Interviewer: A tyrosine sits on a loop of our target, chloramphenicol phosphotransferase, and a 92-residue minibinder is placed against it.

The target sequence is: MPTNDAPRLGRVIILNGAPRSGKSSLVRAIQDTVPGTWLNLGVDGQMASLPPQLMPGIGLRPGGERPDLEADVLRLYQLLFRTIRLTATAGFDIVADLGMHEDYATPLNILDQCARALAPLGTLLIGIDCTIEEIMRRRNADTKGGYYAAGDVPPPPVLRWQSAVHAEKSYDIQLDMSKLTPREGAGRIALLLASPPQKTVLQQHLSALDPAF

The starting binder is: MEEEEFKEKVMEFVDKFLEEIKKEGLEIEYIELEKQANVYELIIVFKTGNKLNLVLAEESIYMTFNNSPQEEFEFDEEAVKKVKKKLLELMQ

Co-folded model of the target and the binder:
């Protein structure tokens, strides 16, 4: 039976990387192998809850293609970060599978919002790298001969993701999922959780936003 | 609607729509159709630089063209004609 004691603060990690960079397999490996109750509160879960007129929500790719949606993208990120904060205060661990970038038609400052909401929790920001070659292989394997045929040339959205998702971001660790298995990646994350930095990159970012105090 | 039935509906729409815009002489630079949770997102970039985004849901289609406000259409037998008509109006 649960106790009446206040729950311990849950741990929060963010996996930030391009689509098809291996984040979902890494989330599964974290849930399977890292002690704790890890809830996946990321892009896919929020998208599943959206009405169609808000699609693709926070999944909006870099390039400024939907300026009409950008105000909602900001609001949806803010909602997600509040949800993560509430979930952590309830004592659950969170892994958030995200693709945060800043390449919108208007400045949304998503990393600022992330740091303001989540840096006080000691949230770890983890960069997920994957080579263009491996991303294209995964993309081509998903295509069944539709209008976007498999090919050698990376399409513009793939190139924009590679240039935008990590731009001007520092990470507590960065993992190349072209080289690591999901279990190896989860192991690296478990080591970081066991010995976290004294000051996270999100805490450093938050300090820069409010340098007076 | 069943997931496979919805996919067939989407593919029929996309095939017919592409035929119609080809008849209008509109040249496509690239096209992408992707399933996003419970909808399909169709993105067309024309060689003129114009960008069309369609979100195809079971009952509705949501259209954005360049910076236009989002428009909603019923996803029925007249959808190809209605979306094409709006596209041509916005291209003027």
């Amino acid at each position: 039976m649960p106790t009446n004691d206040a729950p311990r603060l849950g741990r929060v990690i963010i996996l930030n990387g391009a689509p098809r960079s291996g984040k979902s397999s890494l989330v599964r490996a974290i849930q399977d192998t890292v002690p704790g109750t890890w809830l996946n509160l990321g892009v896919d879960g929020q998208m599943a809850s959206l009405p169609p007129q808000l699609m693709p929500g926070i999944g909006l790719r870099p390039g400024g293609e939907r300026p009409d949606l950008e105000a909602d993208v900001l609001r949806l990120y803010q909602l997600l970060f509040r949800t993560i904060r509430l979930t952590a205060t309830a004592g659950f661990d969170i892994v958030a599978d995200l693709g945060m970038h800043e390449d919108y038609a208007t400045p949304l400052n998503i990393l600022d919002q992330c740091a303001r909401a989540l840096a006080p929790l000691g949230t770890l920001l983890i960069g997920i790298d994957c080579t263009i070659e491996e991303i294209m292989r995964r993309r081509n394997a998903d295509t069944k001969g539709g209008y976007y045929a498999a090919g050698d040339v990376p399409p513009p959205p793939v190139l924009r993701w590679q240039s935008a998702v990590h731009a001007e971001k520092s990470y507590d660790i960065q993992l190349d999922m072209s080289k690591l298995t999901p279990r190896e990646g989860a192991g690296r994350i478990a080591l970081l959780l066991a010995s976290p930095p004294q000051k996270t990159v999100l805490q450093q970012h938050l300090s820069a936003l409010d340098p007076a105090f | 609607m069943e997931e496979e039935e919805f996919k067939e509906k989407v593919m029929e729409f996309v095939d017919k729509f592409l035929e119609e815009i080809k008849k209008e002489g509109l040249e496509i630079e690239y096209i992408e159709l992707e399933k996003q949770a419970n909808v399909y997102e169709l993105i067309i970039v024309f060689k003129t630089g114009n960008k069309l985004n369609l979100v195809l849901a079971e009952e509705s289609i949501y259209m954005t063209f360049n910076n236009s406000p989002q428009e909603e259409f019923e996803f029925d037998e007249e959808a190809v004609k209605k979306v094409k008509k709006k596209l041509l109006e916005l291209m003027q």

How do they meet?

Designer: That tyrosine, target Y147, lies against the binder's first helix and hydrogen-bonds to binder D15. The binder's sheet covers target M47, P52 and M55 and reaches several arginines. All structures and binding effects here are computed from models, not measured. Each round mutates the incumbent, the best design so far, and is judged against it.

Interviewer: Should I prioritize L18I/I31F, in the binder's first helix and first strand?

Designer: No, predicted binding falls. F31 reaches target A149, but I18 gives up leucine's contact with Y147. That loss may matter, though the mutations aren't separated.

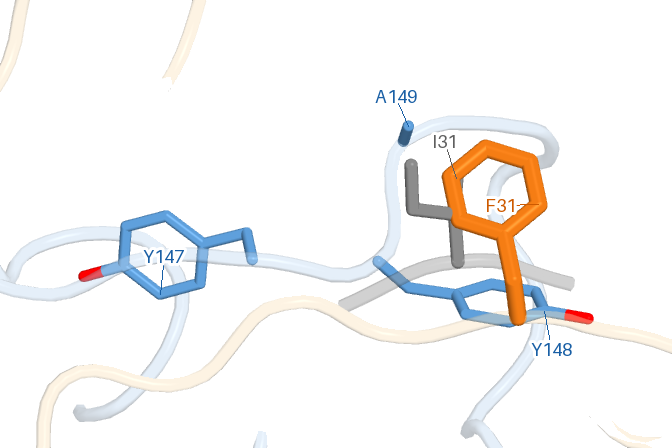
I31F near target Y147, Y148 and A149, with the old side chain gray, the new one orange and target residues blue. The close-ups each come from a single predicted structure, whose polar contacts are dashed; some don't hold up in repeat predictions, and the text doesn't count them.

Interviewer: Is binding enhanced by A37P, in the loop after that strand?

Designer: Yes, predicted binding improves, making this the incumbent. Alanine touches only target M47, while proline also meets A48 and M55. Its ring probably fills this nonpolar patch better and may stiffen the turn.

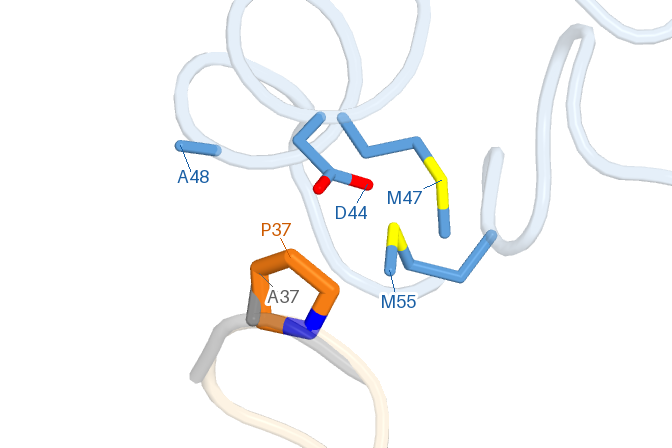
A37P beside target M47, A48 and M55.

Interviewer: Is M11H/V45E, in the first helix and second strand, likely to hurt?

Designer: No, it's predicted to help, and both carry forward. M11 rests against target G146, whereas H11 lies against Y147 with a backbone hydrogen bond. V45 has no lasting partner, but E45 forms a salt bridge with target R160. Either could explain the gain.

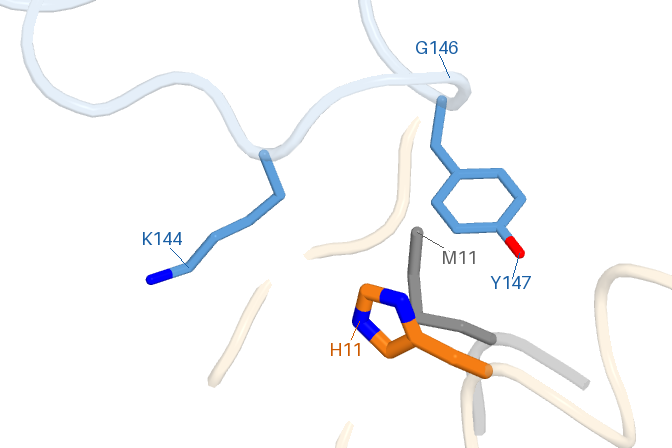
M11H with target K144, G146 and Y147.

Interviewer: Does A57S/Q70Y, in the binder's loops, deserve priority?

Designer: No, modelled binding weakens. Serine keeps alanine's contact with target P52. Y70 still touches target Q53, but loses the hydrogen bond glutamine makes to its backbone. Binder T64 also loses touch with target D68.

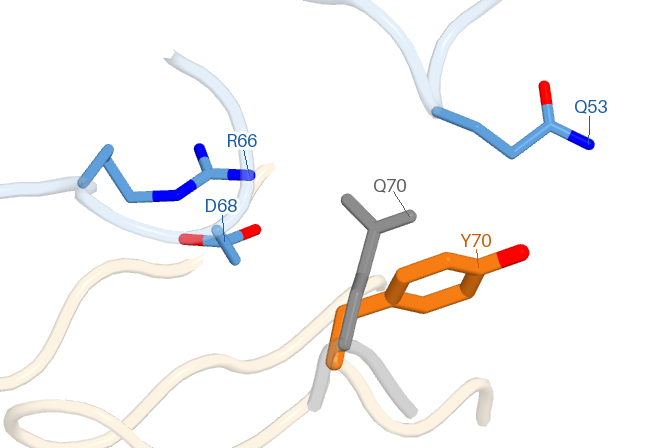
Q70Y near target Q53, R66 and D68.

Interviewer: Does E32S/Q70R enhance binding?

Designer: No, the prediction is diminished binding. On the first strand, serine gives up E32's salt bridges to target R61 and R139. R70 keeps the Q53 hydrogen bond and pairs with target D68, but brings positive charge close to R66. Lost attraction and new repulsion could both contribute.

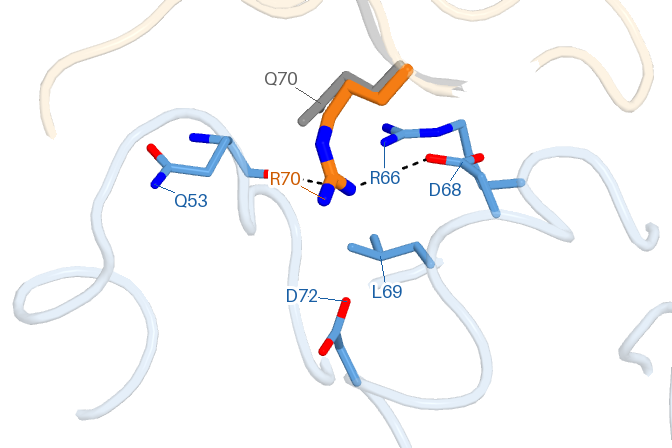
Q70R among target Q53, R66 and D68.

Interviewer: Would Q70Y alone hurt?

Designer: Yes, it's predicted to. The Q53 hydrogen bond goes, as does the T64 contact with target D68. Glutamine's slim amide apparently reaches that backbone in a way an aromatic ring can't.

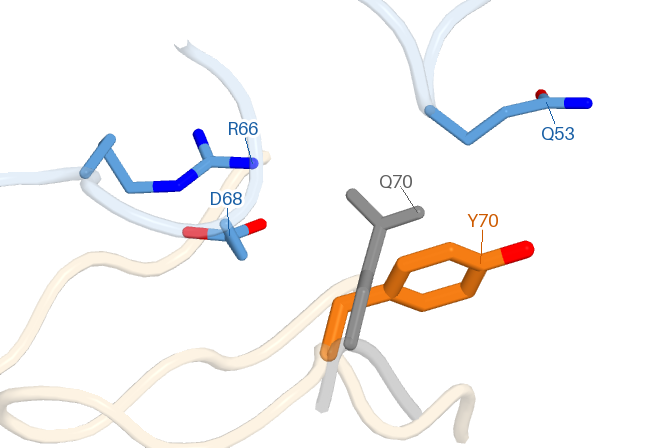
Q70Y with target Q53, R66 and D68.

Interviewer: Should I favor I31Y/N53S, on the binder's first and third strands?

Designer: There's no particular reason to, since predicted binding is unchanged. Y31 only grazes target A149, much as isoleucine grazes Y147 and Y148, and serine keeps asparagine's contact with R66. Binder L33 gains a backbone hydrogen bond with Y147, while P37 loses M55, perhaps an even trade.

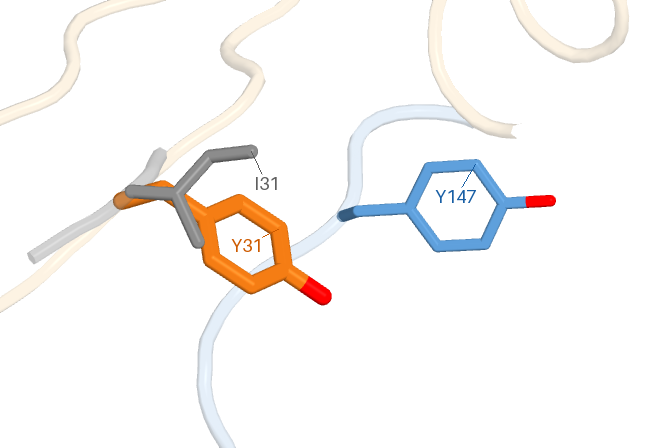
I31Y beside target Y147.

Interviewer: Is the interaction enhanced by N38A/V55W?

Designer: No, it's predicted to be far weaker, and the model can't place the binder reliably. Loop residue N38 only brushes target A48, but V55, on the third strand, sits against P52 and M55. I suspect tryptophan is too large there, though neither mutation is tested alone.

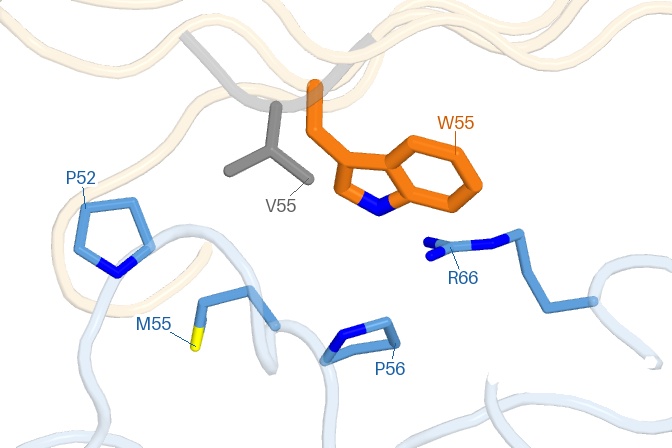
V55W with target P52, M55, P56 and R66.

Interviewer: Is I31Y by itself likely to hurt?

Designer: No, predicted binding stays about level, so the incumbent stands. The ring now lies against target Y147, Y148 and A149, while binder T64 loses D68. More contact at one spot needn't improve the whole.

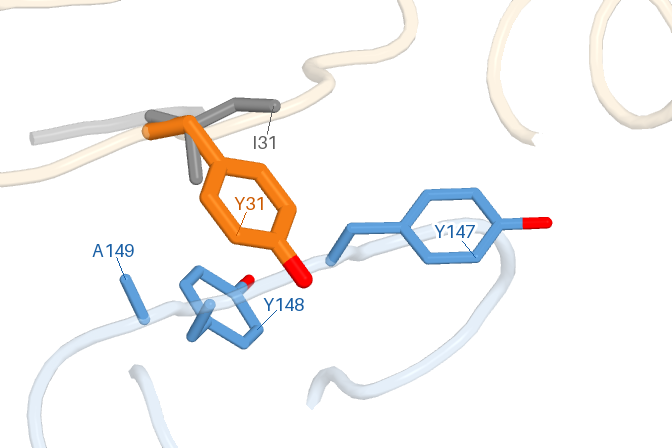
I31Y near target Y147, Y148 and A149.

Interviewer: Should I prioritize I31Y/S68Y, which adds a loop mutation?

Designer: Yes, predicted binding rises, and this becomes the incumbent. Y31 meets target Y147, and binder L33 bonds to that residue backbone to backbone. Binder E34 and E41 take over target R61 from E32. Since I31Y alone is neutral, S68Y seems to matter, at least in combination. Yet Y68, like serine, hardly reaches target D68, so its own contacts don't explain the gain.

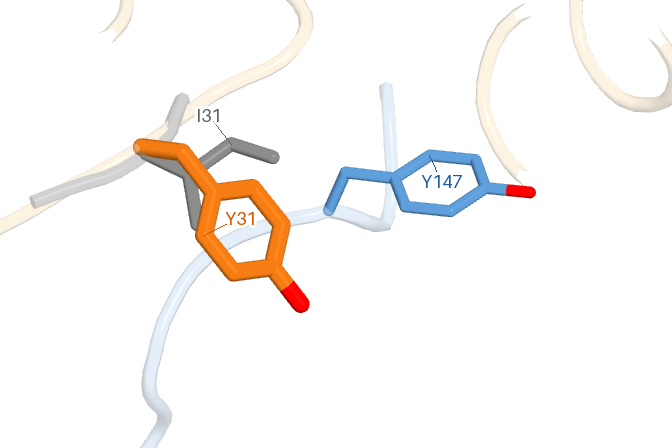
I31Y next to target Y147.

Interviewer: Does I43Y/Q70Y strengthen the interaction?

Designer: No, the models weaken it. On the second strand, I43 lies against target R61, whereas Y43 meets E65, and binder E41 ends up near that like charge. Y70 again loses the Q53 hydrogen bond, so I43Y's share is unclear.

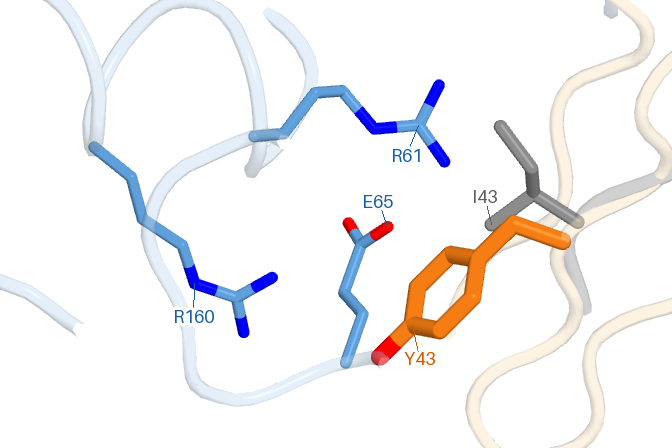
I43Y among target R61, E65 and R160.

Interviewer: Is I61F/Q70Y likely to do harm?

Designer: Yes, the predicted loss is large. Y70 leaves target Q53 and only skims D68, while binder K51, N53 and T64 lose contacts with G63, R66 and D68, respectively. Position 61, on the fourth strand, has no stable target partner either way, so phenylalanine may disturb the binder's own core.

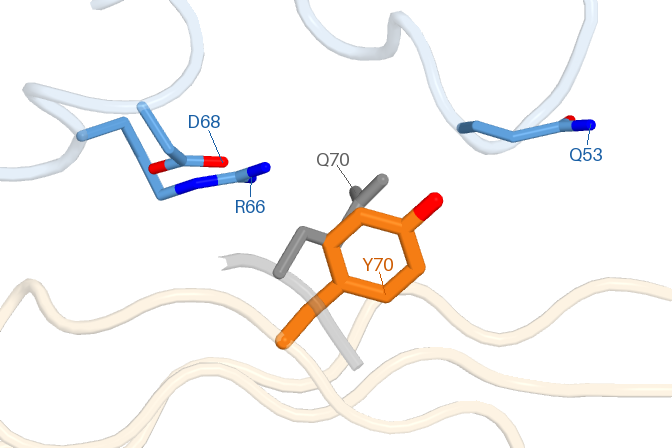
Q70Y beside target Q53, R66 and D68.

Interviewer: Is Q70Y alone worth prioritizing on this incumbent?

Designer: No, predicted binding falls. The Q53 hydrogen bond disappears, and binder T64 lets go of target D68. The drop is smaller than with I61F included, suggesting that phenylalanine adds damage.

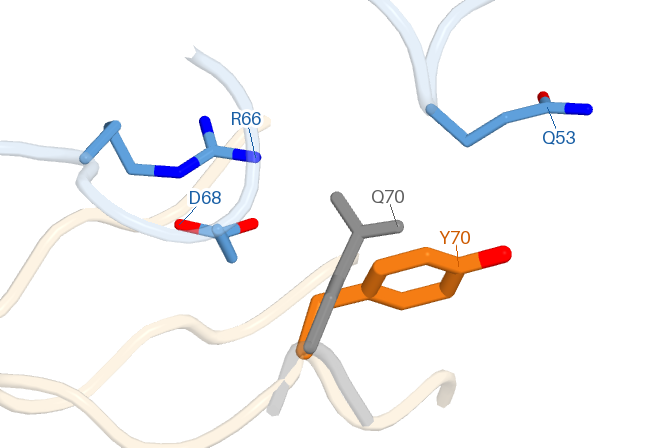
Q70Y and target Q53, R66 and D68.

Interviewer: Is binding enhanced by E32I/Q36P, both on the first strand?

Designer: No, it's essentially unaltered in the prediction. I32 trades the salt bridge with target R139 for nonpolar contact with P155 and P157, and position 36 shifts from M47 to M55. Binder E34 switches from R61 to R139, which may compensate.

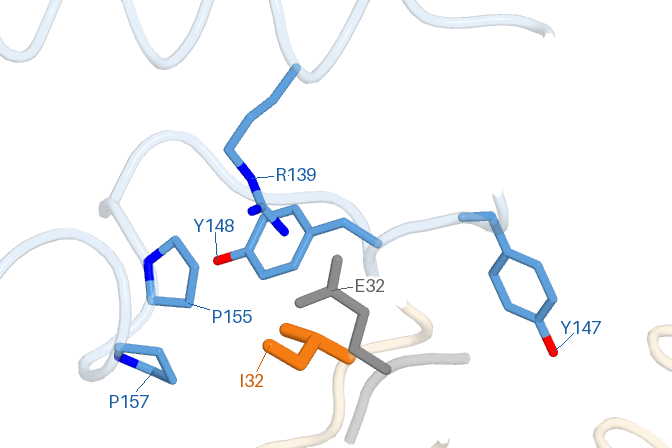
E32I near target R139, P155 and P157.

Interviewer: Would N38H hurt?

Designer: No, modelled binding stays about the same. Histidine hydrogen-bonds to the backbone of target A48, which asparagine only brushes. A bond at this edge may gain little over bonding to water.

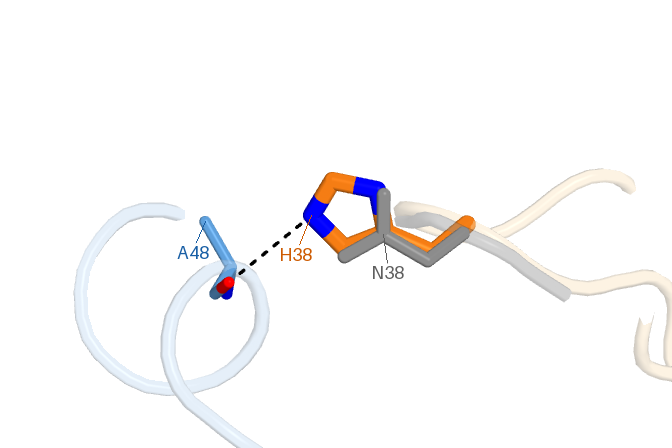
N38H beside target A48.

Interviewer: Should I prioritize N38H/F73P?

Designer: No, predicted binding falls sharply. H38 still bonds to target A48, but binder E41, K51 and N53 lose P56, G63 and R66, respectively. Position 73 has no steady target contact before or after. With N38H neutral alone, proline is the likely cause: it lacks a backbone NH and could distort the fifth strand.

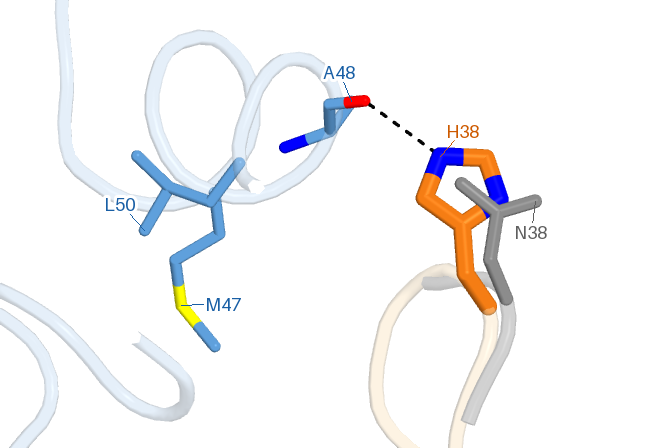
N38H with target M47, A48 and L50.

Interviewer: Does Q36L enhance binding?

Designer: No, predicted binding hardly changes. Leucine keeps glutamine's contact with target M47 and adds P56, so this position seems tolerant. The incumbent stays.

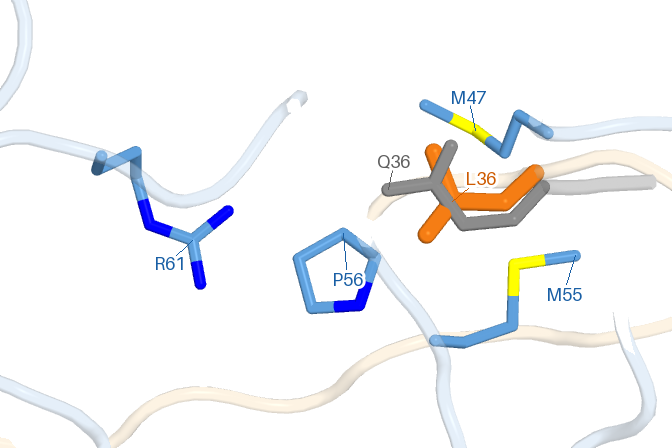
Q36L near target M47, M55 and P56.

Interviewer: Which design comes out best?

Designer: The one carrying M11H/I31Y/A37P/V45E/S68Y. It's predicted to bind far better than the start, with a confidently modelled interface.

Its sequence is: MEEEEFKEKVHEFVDKFLEEIKKEGLEIEYYELEKQPNVYELIIEFKTGNKLNLVLAEESIYMTFNNYPQEEFEFDEEAVKKVKKKLLELMQ

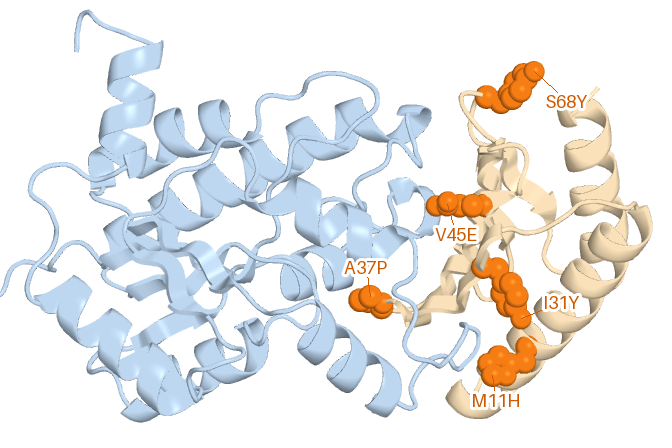
The final complex, with the target pale blue, the binder pale orange and side chains differing from the start as orange spheres.

Interviewer: So what does this target want from a binder?

Designer: The predictions favor surrounding target Y147, here with binder H11, V14 and Y31, plus hydrogen bonds from D15 and the L33 backbone. Against target M47, A48, P52 and M55, they favor compact nonpolar residues: proline at binder 37, with valines at 39 and 55. The best design answers target R139, R61 and R160 with glutamates at 32, 34, 41 and 45, though the pairings can shift. Glutamine is favored at 70, bonding to the Q53 backbone, with T64 holding target R66 and D68. Tyrosine at 68 is favored alongside Y31, for unclear reasons.

They argue against tyrosine at 70 and, less certainly, arginine there or tryptophan at 55. They also caution against phenylalanine at 61 and proline at 73, where the binder's own fold is probably at stake.